The target is the N-terminal DNA-binding domain of a KfrA protein from Variovaxx paradoxus, and the sequence shown may be one domain of a longer chain. KfrA proteins are known as plasmid-encoded DNA-binding proteins. The binder is a nanobody, a single antibody domain of 118 residues, and both chains are numbered sequentially from their first residue, not by an antibody scheme.

Target sequence: MDGYCRERASELAKRVCSVPTLRAAQTELAEAMKAHIDFGMARGRSWVAAELTESNERFGEVLHAGCPGLDAACLEPRYRARTASIVASTAALQREEMELQVKRERTRVETQRLAAEIAAMNQSARARPAPQVR

Starting nanobody: QVQLQESGGGLVQAGGSLRLSCAGSGRLEDFDLIAWFRQAPGKEREFVSSILMGGGITVYRDSVKGRFTIARDNAANAVYLQMNSLKPEDTAVYYCAAADFFDFKTYWGQGTQVTVSS

Backbone model:
Amino acid sequence: MDGYCRERASELAKRVCSVPTLRAAQTELAEAMKAHIDFGMARGRSWVAAELTESNERFGEVLHAGCPGLDAACLEPRYRARTASIVASTAALQREEMELQVKRERTRVETQRLAAEIAAMNQSARARPAPQVR
Amino acid sequence: QVQLQESGGGLVQAGGSLRLSCAGSGRLEDFDLIAWFRQAPGKEREFVSSILMGGGITVYRDSVKGRFTIARDNAANAVYLQMNSLKPEDTAVYYCAAADFFDFKTYWGQGTQVTVSS
Repeated sequence: MDGYCRERASELAKRVCSVPTLRAAQTELAEAMKAHIDFGMARGRSWVAAELTESNERFGEVLHAGCPGLDAACLEPRYRARTASIVASTAALQREEMELQVKRERTRVETQRLAAEIAAMNQSARARPAPQVR
Repeated sequence: QVQLQESGGGLVQAGGSLRLSCAGSGRLEDFDLIAWFRQAPGKEREFVSSILMGGGITVYRDSVKGRFTIARDNAANAVYLQMNSLKPEDTAVYYCAAADFFDFKTYWGQGTQVTVSS
């Protein structure tokens, strides 16, 4: 964190690092982005990093267009809105993983039930005497 | 202003190997993510592989998984893409990208041509 502020030369970084509430907002956003990538990549969602990178670049463009003077009062709500959006995206991935787990369990249980029914029908068919004559 | 430079591209026969390198004018380990993209003529640029610089977690496009390996060398200030078992479909210009999540910027290299002949 502190090394980041010493090593960034951009006007945005200078403003963020000089205003405590904005620095806190940026830190929260950075943590949200890292958590999103960590979750998606750990679950084999290989495109999460690329998708976040593209949307992040777009956010940066919109941020500079919306706050050309880089005023902290202009930047802070935009940073917080972005953080909320990233947190929501992570929650959506978490929900998808939970739904997939439920679906897999239902499929496994139903497959086991059907297999037991087929085995029972085959056992009954083998036990049934062959018809006479005919 | 960070500048990235790819190297190691060239012409190779199918089944061959190449190692691409990405070097930067600034410290690559200070970025959040380094990634490789590629673009074949007439196609959109597509993700190939990435490495999270903080944790070293690597990700690969499904079509290159098991054939390509991304690795970093912080002492050399470089990230590599080892490409094995190359196929003609891997023919493209390969780009290195470094993402800065703090400034919301992605820096791109000029690209290096990889051509895989059948």

The site lies almost entirely on helices, with a few loop residues at its edges. Its middle is greasy, with the target's Leu12, Leu29, Met33, Ile37, Met41, Phe59, Leu63 and Tyr79, and charged residues are scattered around it: Glu7, Arg8, Glu31, Lys34, Asp38 and Glu57. The third binding loop (CDR3) of the starting nanobody does most of the work. Its Phe104 sits deep among the greasy residues, Asp100 forms a salt bridge with the target's Arg8, and Asp103 hydrogen-bonds to Tyr4 and Ser10. Leu52 and Ile57, in the second loop, lie against Met41.

The structures and the effects described here are computed by a prediction model, not measured, and real binding may differ. Each variant is built on the working design, which is replaced only when a variant is predicted to do better.

The first variant combines Arg27→Lys + Phe104→Tyr + Lys105→Ala. In the starting nanobody, Arg27 lightly touches the target's Glu7, Lys105 lightly touches Glu57, and Phe104 is surrounded by Leu12, Leu29, Asn56, Phe59, Gly60, Leu63 and Tyr79. Model output for the trio: severely impaired binding to the target. The starting nanobody stays the working design. The model finds no placement it trusts, so new contacts can't be read. A plausible cost is the tyrosine's polar hydroxyl in a mostly greasy pocket, though the three changes can't be separated.

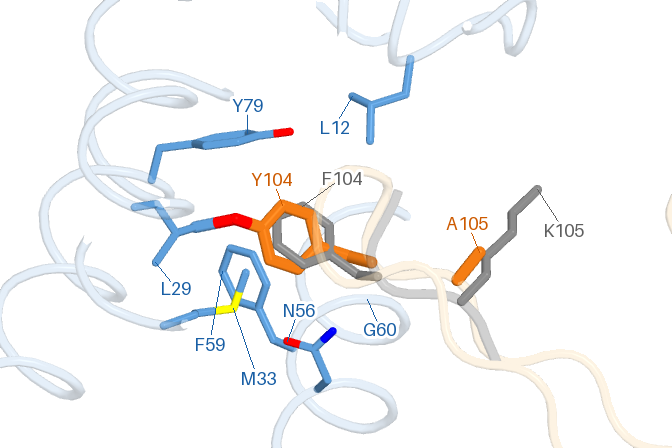
Phe104→Tyr and Lys105→Ala in close-up, old side chains gray and new ones orange, with the target's Leu12, Leu29, Asn56, Phe59 and Tyr79 among the residues in blue. These views use one predicted model apiece and draw its polar contacts as dashes; a bond that most other predictions lack is treated as absent in the text.

The next variant is Phe102→Trp + Asp103→Thr, both in CDR3. Phe102 packs against the target's Tyr4, Ala13, Val16 and Gln26, while Asp103 hydrogen-bonds to Tyr4 and Ser10. Predicted binding affinity following the pair turns out lower, and the working design is unchanged. Again there is no reliable placement from which to read contacts. Tryptophan is bulkier than phenylalanine and may not fit the same space, but the loss could equally come from threonine.

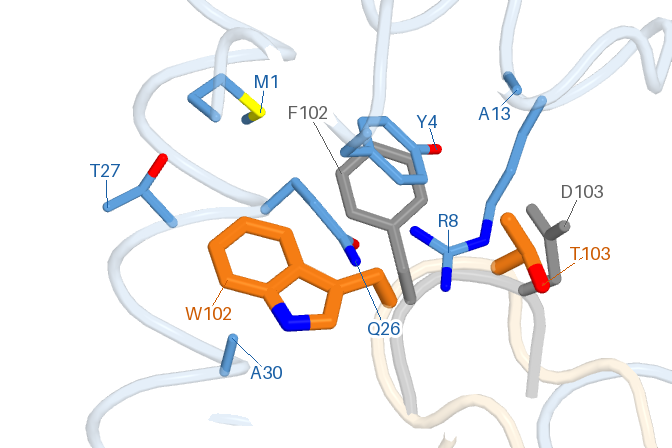
Phe102→Trp and Asp103→Thr, shown with the target's Tyr4, Arg8, Ala13, Gln26 and Ala30.

Ala99→Glu + Asp100→Pro comes next. Ala99 makes only slight contact with the target's Thr53, while Asp100 holds the salt bridge with Arg8. Grafting the pair onto the working design is predicted to loosen its grip on the target, so neither change is kept. The model offers no dependable pose. Proline carries no charge and can't pair with Arg8, which probably contributes, although the new glutamate may matter too.

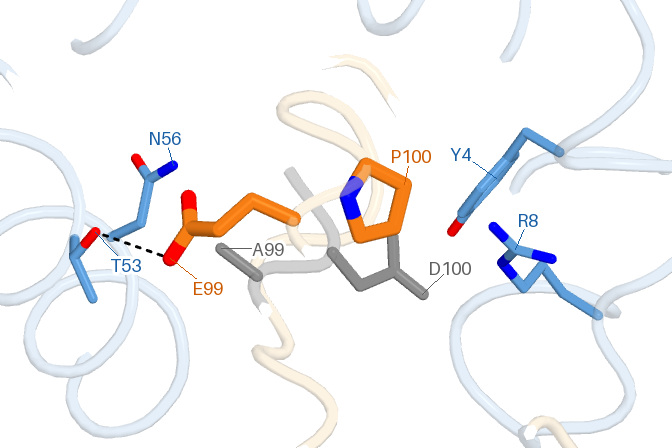
Ala99→Glu and Asp100→Pro, shown with the target's Tyr4, Arg8, Thr53 and Asn56.

Asp100→Tyr tests that position by itself, again replacing the residue that pairs with the target's Arg8. Model output for the single change: severely impaired binding to the target. The working design keeps its aspartate. No trustworthy placement emerges, but with only one residue altered, the predicted loss belongs to this substitution. The likely reason is that tyrosine is neutral and leaves Arg8 without its charged partner.

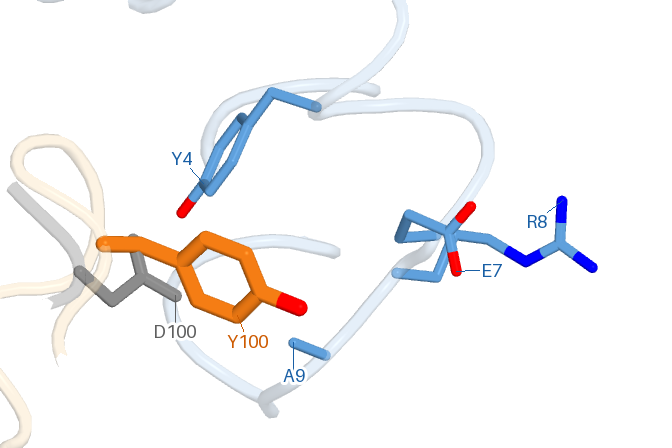
Asp100→Tyr, shown with the target's Tyr4, Glu7, Arg8 and Ala9.

The following variant, Asp100→Asn + Phe104→Leu + Thr106→Ser, touches three CDR3 positions. Asp100 again supplies the salt bridge to Arg8, and Phe104 fills the greasy pocket. Thr106 packs on the target's Thr53, and its backbone hydrogen-bonds to Glu57. Predicted binding affinity following the trio turns out far lower, and the working design stands. The model can't place the complex with confidence. Asparagine is close to aspartate in size but lacks its charge, so losing the pairing with Arg8 is a reasonable suspect, not a proven one.

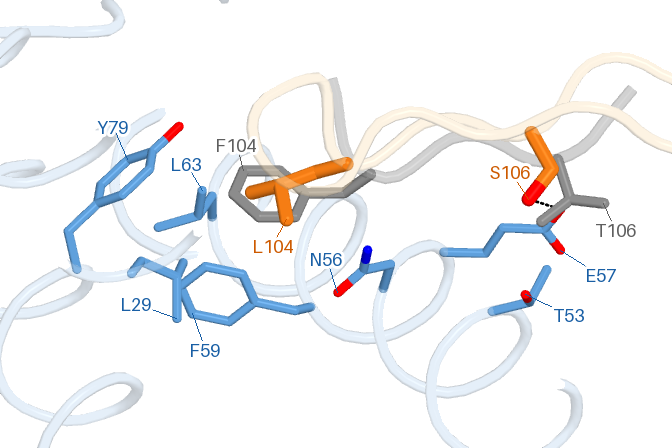
Phe104→Leu and Thr106→Ser, shown with the target's Leu29, Thr53, Asn56, Glu57, Phe59, Leu63 and Tyr79.

Asp103→Glu lengthens an acidic side chain without altering its charge. The aspartate hydrogen-bonds to the target's Tyr4 and Ser10. Grafting the change onto the working design is predicted to improve its grip on the target, and Glu103 is carried forward. Both hydrogen bonds remain, and the new side chain also packs against Tyr4. The extra length probably provides that added contact while the acid keeps its polar partners.

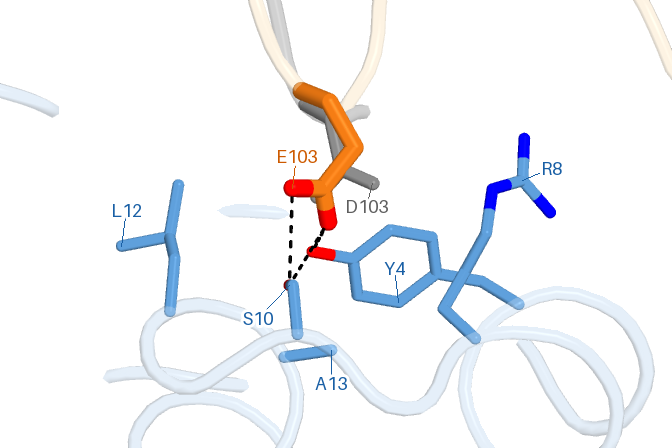
Asp103→Glu, shown with the target's Tyr4, Arg8, Ser10, Leu12 and Ala13.

Phe104→Leu + Thr106→Ile is tried on the updated design. Phe104 still occupies the pocket formed by Leu12, Leu29, Phe59, Leu63, Tyr79 and their neighbors, and Thr106 now packs on the target's Glu57. Model output for the pair: severely impaired binding to the target. Neither change is kept. With no reliable pose, the new contacts stay unknown. Isoleucine would put a purely greasy side chain beside the charged Glu57, which may be part of the problem, but leucine's share can't be separated from it.

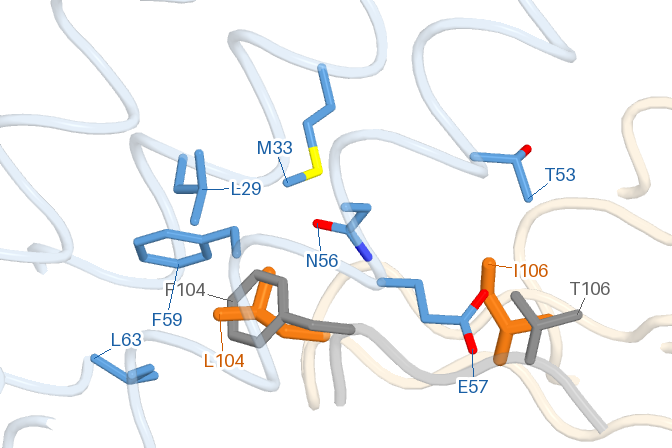
Phe104→Leu and Thr106→Ile, shown with the target's Leu29, Met33, Thr53, Asn56, Glu57, Phe59 and Leu63.

Asp30→Lys + Phe104→Ile + Thr106→His spans the first and third loops. Asp30 lightly touches the target's Arg8, Phe104 sits in the greasy pocket, and Thr106 lies against Glu57. Predicted binding affinity following these changes turns out far lower, and the working design is retained. The model again commits to no placement. Lysine near Arg8 would set two positive charges close together, one possible cost among three changes that can't be told apart.

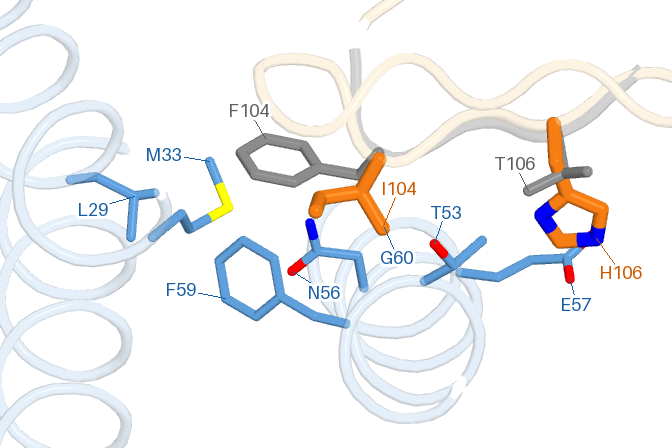
Phe104→Ile and Thr106→His, with the variant laid onto the earlier design's pose, near the target's Leu29, Met33, Thr53, Asn56, Glu57, Phe59 and Gly60.

Leu52→Arg + Phe101→Ile pairs a second-loop change with one in CDR3. The binder's Leu52 packs on the target's Ile37 and Met41, and Phe101 on Met33, Ile37 and Thr53. Grafting both onto the working design is predicted to improve its grip on the target greatly, and both are carried forward. Arg52 still packs on Ile37 and Met41 and adds a salt bridge with the target's Asp38. Ile101 packs on Met33 and the target's own Leu52, and its backbone hydrogen-bonds to Asn56. Nearby, the binder's Leu33 trades Ala49 for Met41 and Leu52, and Phe37 reaches Thr53. Opposite charges at Arg52 and Asp38 offer a likely part of the explanation, but the two changes share the credit.

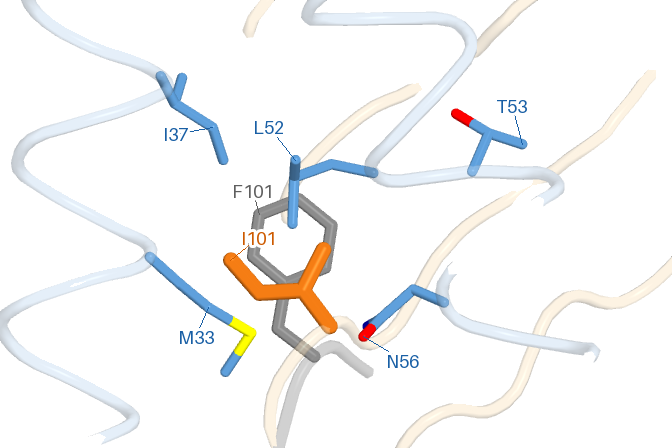
Phe101→Ile, shown with the target's Met33, Ile37, Leu52, Thr53 and Asn56.

Ile57→Leu is a subtle change in the second loop, where isoleucine packs on the target's Met41. Model output for this change: improved binding to the target. Leu57 joins the working design. It keeps the contact with Met41 and also reaches Ala42, while the binder's Phe37 gives up Ala50. The two side chains are equally greasy and differ only in branching, so the new shape probably meets this patch better.

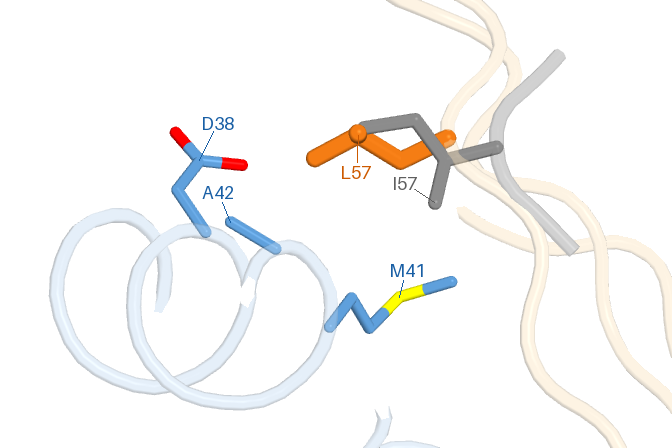
Ile57→Leu, shown with the target's Asp38, Met41 and Ala42.

Ile101→Phe restores the earlier aromatic residue in the present setting. Ile101 packs on the target's Met33, Ile37 and Leu52, with a backbone hydrogen bond to Asn56. Predicted binding affinity following the change turns out lower, and isoleucine stays. Phe101 keeps all three packing contacts but loses the backbone bond. The binder's Leu33 also loses the target's Leu52, and Phe37 loses Thr53 and Glu54. The bulkier ring may shift the loop slightly, at the expense of its neighbors.

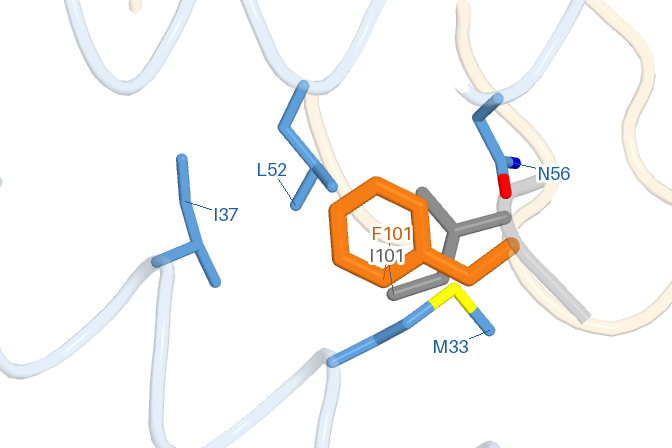
Ile101→Phe, shown with the target's Met33, Ile37, Leu52 and Asn56.

Ile101→Phe + Phe102→Tyr + Phe104→Leu alters three CDR3 positions together. Ile101 makes the contacts just described, and Phe102 packs on the target's Tyr4, Ala30, Met33 and Lys34. Phe104 fills the pocket between Leu12, Leu29, Met33, Asn56, Phe59, Gly60, Leu63 and Tyr79. Grafting the trio onto the working design is predicted to improve its grip on the target, so all three are carried forward. Phe101 now packs on Ala30, Met33, Lys34, Ile37, Leu52 and Asn56. Tyr102 hydrogen-bonds to Glu31 and Lys34, and through its backbone to Gln26. Leu104 retains only Phe59 and Tyr79. Elsewhere, the binder's Asp32 gains a salt bridge with Lys34. Tyrosine's hydroxyl can serve polar neighbors that phenylalanine can't, which may help offset the contacts given up at 104, but the gain belongs to the set.

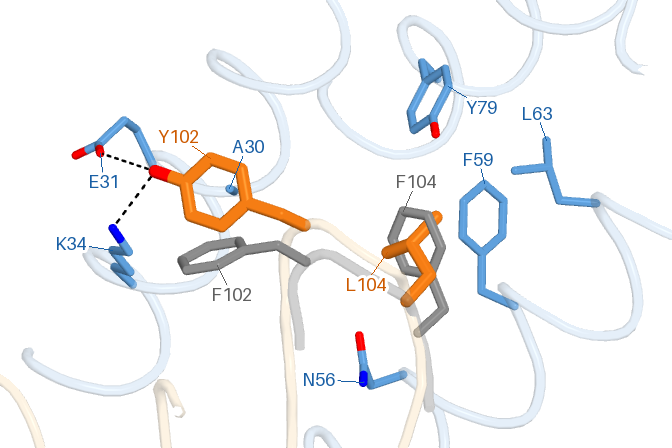
Phe102→Tyr and Phe104→Leu, shown with the target's Ala30, Glu31, Lys34, Asn56, Phe59, Leu63 and Tyr79.

Ile51→Leu + Arg52→Lys + Thr106→Gly follows. Ile51 only grazes the target's Met41, and Arg52 packs on Ile37 and Met41 while pairing with Asp38. Thr106 hydrogen-bonds through its side chain to the backbone of Thr53, bonds to Asn56 as well, and packs on Glu57. Model output for the trio: severely impaired binding to the target. None of it is kept. Lys52 preserves the salt bridge but loses Ile37, and neither Leu51 nor Gly106 holds a steady contact. Glycine has no side chain to replace threonine's bonds, a probable factor, though not an isolated one.

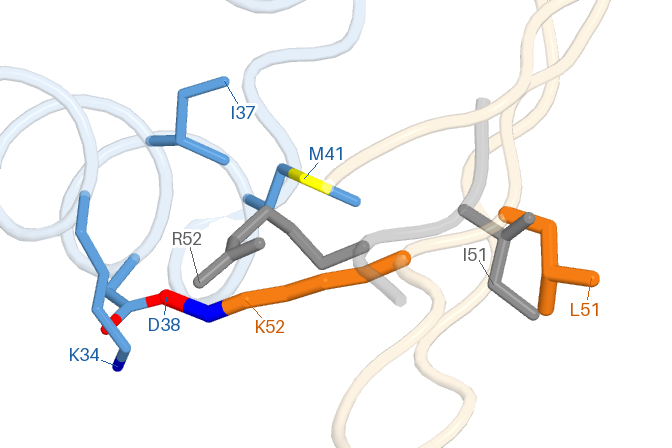
Ile51→Leu and Arg52→Lys, shown with the target's Lys34, Ile37, Asp38 and Met41.

Leu104→Val trims the side chain that packs on the target's Phe59 and Tyr79. Predicted binding affinity following the change turns out lower, and leucine stays. Val104 touches Phe59 and Gly60 but no longer Tyr79. Farther away, the salt bridge between the binder's Asp32 and Lys34 disappears, as do the contacts of Leu57 with Asp38 and Phe101 with Asn56. Valine is shorter than leucine and probably fills this space less well.

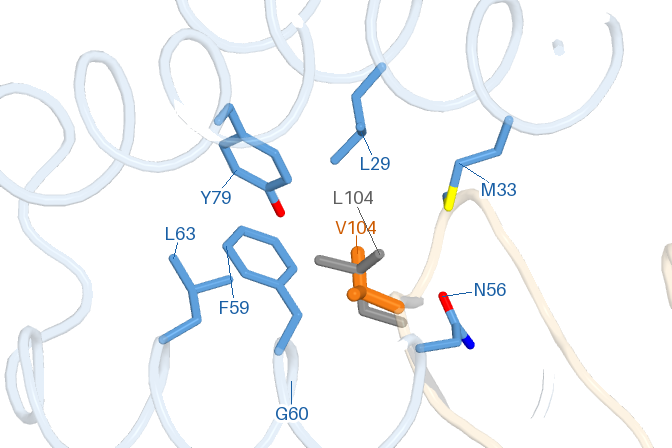
Leu104→Val, shown with the target's Leu29, Met33, Asn56, Phe59, Gly60, Leu63 and Tyr79.

Ala99→Ser adds a small hydroxyl where alanine lightly touches the target's Asn56. Grafting it onto the working design is predicted to leave its grip on the target about the same, and alanine is kept. Ser99 makes slight contact with Thr53 and Asn56, while Phe101 no longer packs on Asn56. So small a change at the edge of the contact would be expected to matter little.

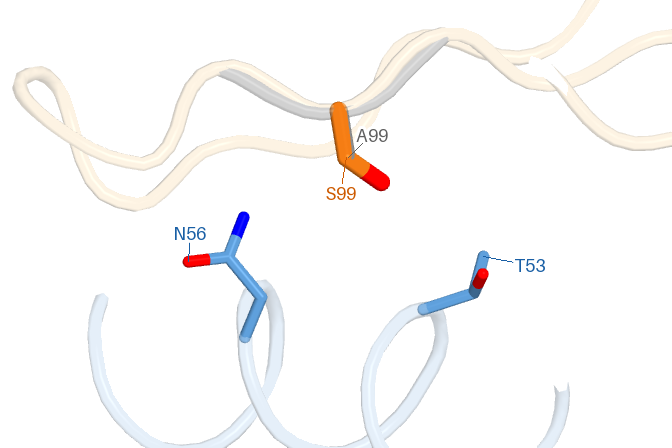
Ala99→Ser, shown with the target's Thr53 and Asn56.

Leu33→Thr + Leu57→Met + Phe101→Leu changes one residue in each binding loop. Leu33 packs on the target's Ile37 and Met41, Leu57 on Asp38, Met41 and Ala42, and Phe101 on Ala30, Met33, Lys34, Ile37, Leu52 and Asn56. Model output for the trio: severely impaired binding to the target. The working design is unchanged. Thr33 touches only the target's Leu52, Met57 loses Asp38, and Leu101 keeps just Met33, Lys34 and Ile37. Framework contacts from Phe37, Phe47 and Val59 thin out too. Threonine is smaller and more polar than leucine, a poor match for greasy Ile37 and Met41, but the blame can't be divided.

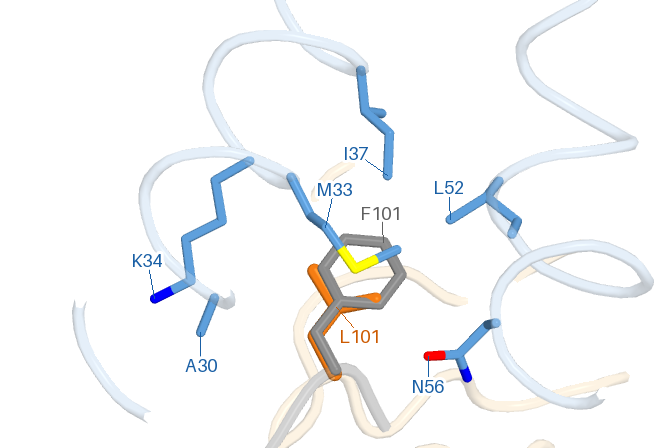
Phe101→Leu, shown with the target's Ala30, Met33, Lys34, Ile37, Leu52 and Asn56.

Lys105→Arg exchanges one positive side chain for another. Lys105 meets the target through a backbone hydrogen bond to Asn56. Predicted binding affinity following the change turns out about the same, and lysine stays. Arg105 makes the same backbone bond. Since that contact doesn't depend on the side chain, a swap that also preserves charge plausibly has little effect.

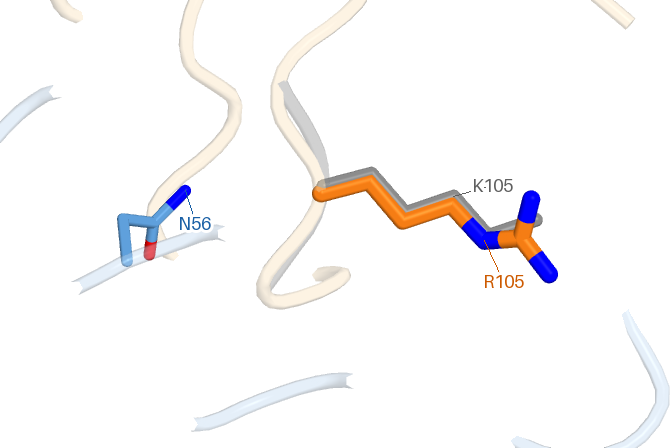
Lys105→Arg, shown with the target's Asn56.

The best design overall is therefore the one carrying Arg52, Leu57, Tyr102, Glu103 and Leu104, with phenylalanine back at 101. It is predicted to bind far better than the starting nanobody, and the model is confident of its interface.

Best design: QVQLQESGGGLVQAGGSLRLSCAGSGRLEDFDLIAWFRQAPGKEREFVSSIRMGGGLTVYRDSVKGRFTIARDNAANAVYLQMNSLKPEDTAVYYCAAADFYELKTYWGQGTQVTVSS

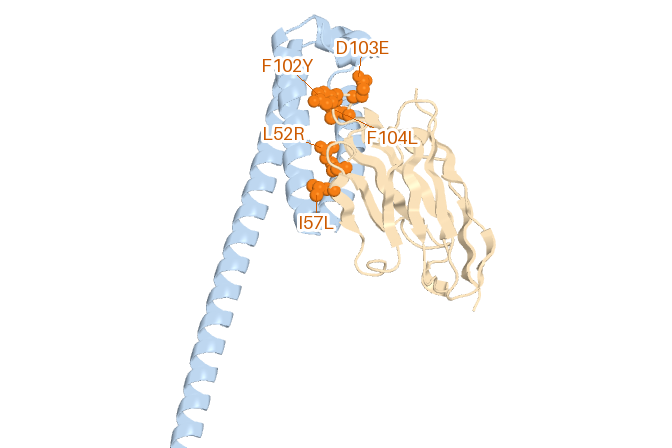
The whole complex, target in pale blue and binder in pale orange, with side chains that differ from the starting nanobody as orange spheres.

Taken together, the predictions favor a binder that covers the greasy helical surface and answers the charges around it. Position 100 calls for an acid to pair with the target's Arg8: tyrosine alone is predicted to be very costly, and proline and asparagine appear only in losing combinations. Position 103 also favors an acid, with glutamate better than aspartate beside Tyr4 and Ser10. At 52, arginine combines packing on Ile37 and Met41 with a salt bridge to Asp38. Lysine keeps the charge pairing but less of the packing, and its own effect is untested.

Position 57 favors leucine over isoleucine against Met41 and Ala42. Leucine at 33 also suits the greasy patch, though its replacement by threonine was never tested alone. The CDR3 residues 101, 102 and 104 are best treated as a group. Phenylalanine at 101 is predicted to be worse than isoleucine when changed alone, yet belongs to the better design once tyrosine is at 102 and leucine at 104. Leucine at 104 likewise falls short in two earlier combinations, and in the best design valine is worse still than leucine. Tyrosine at 102 suits a spot bordered by Glu31 and Lys34.

Threonine at 106 is worth keeping for its bonds to Thr53 and Asn56: serine, isoleucine, histidine and glycine all appear in variants predicted to be far worse, though never alone. Positions 99 and 105 tolerate gentle swaps to serine and arginine, and so offer little to gain from such changes. The main things to avoid are removing the acid opposite Arg8, shortening the side chain at 104 to valine, and judging a CDR3 residue apart from its neighbors.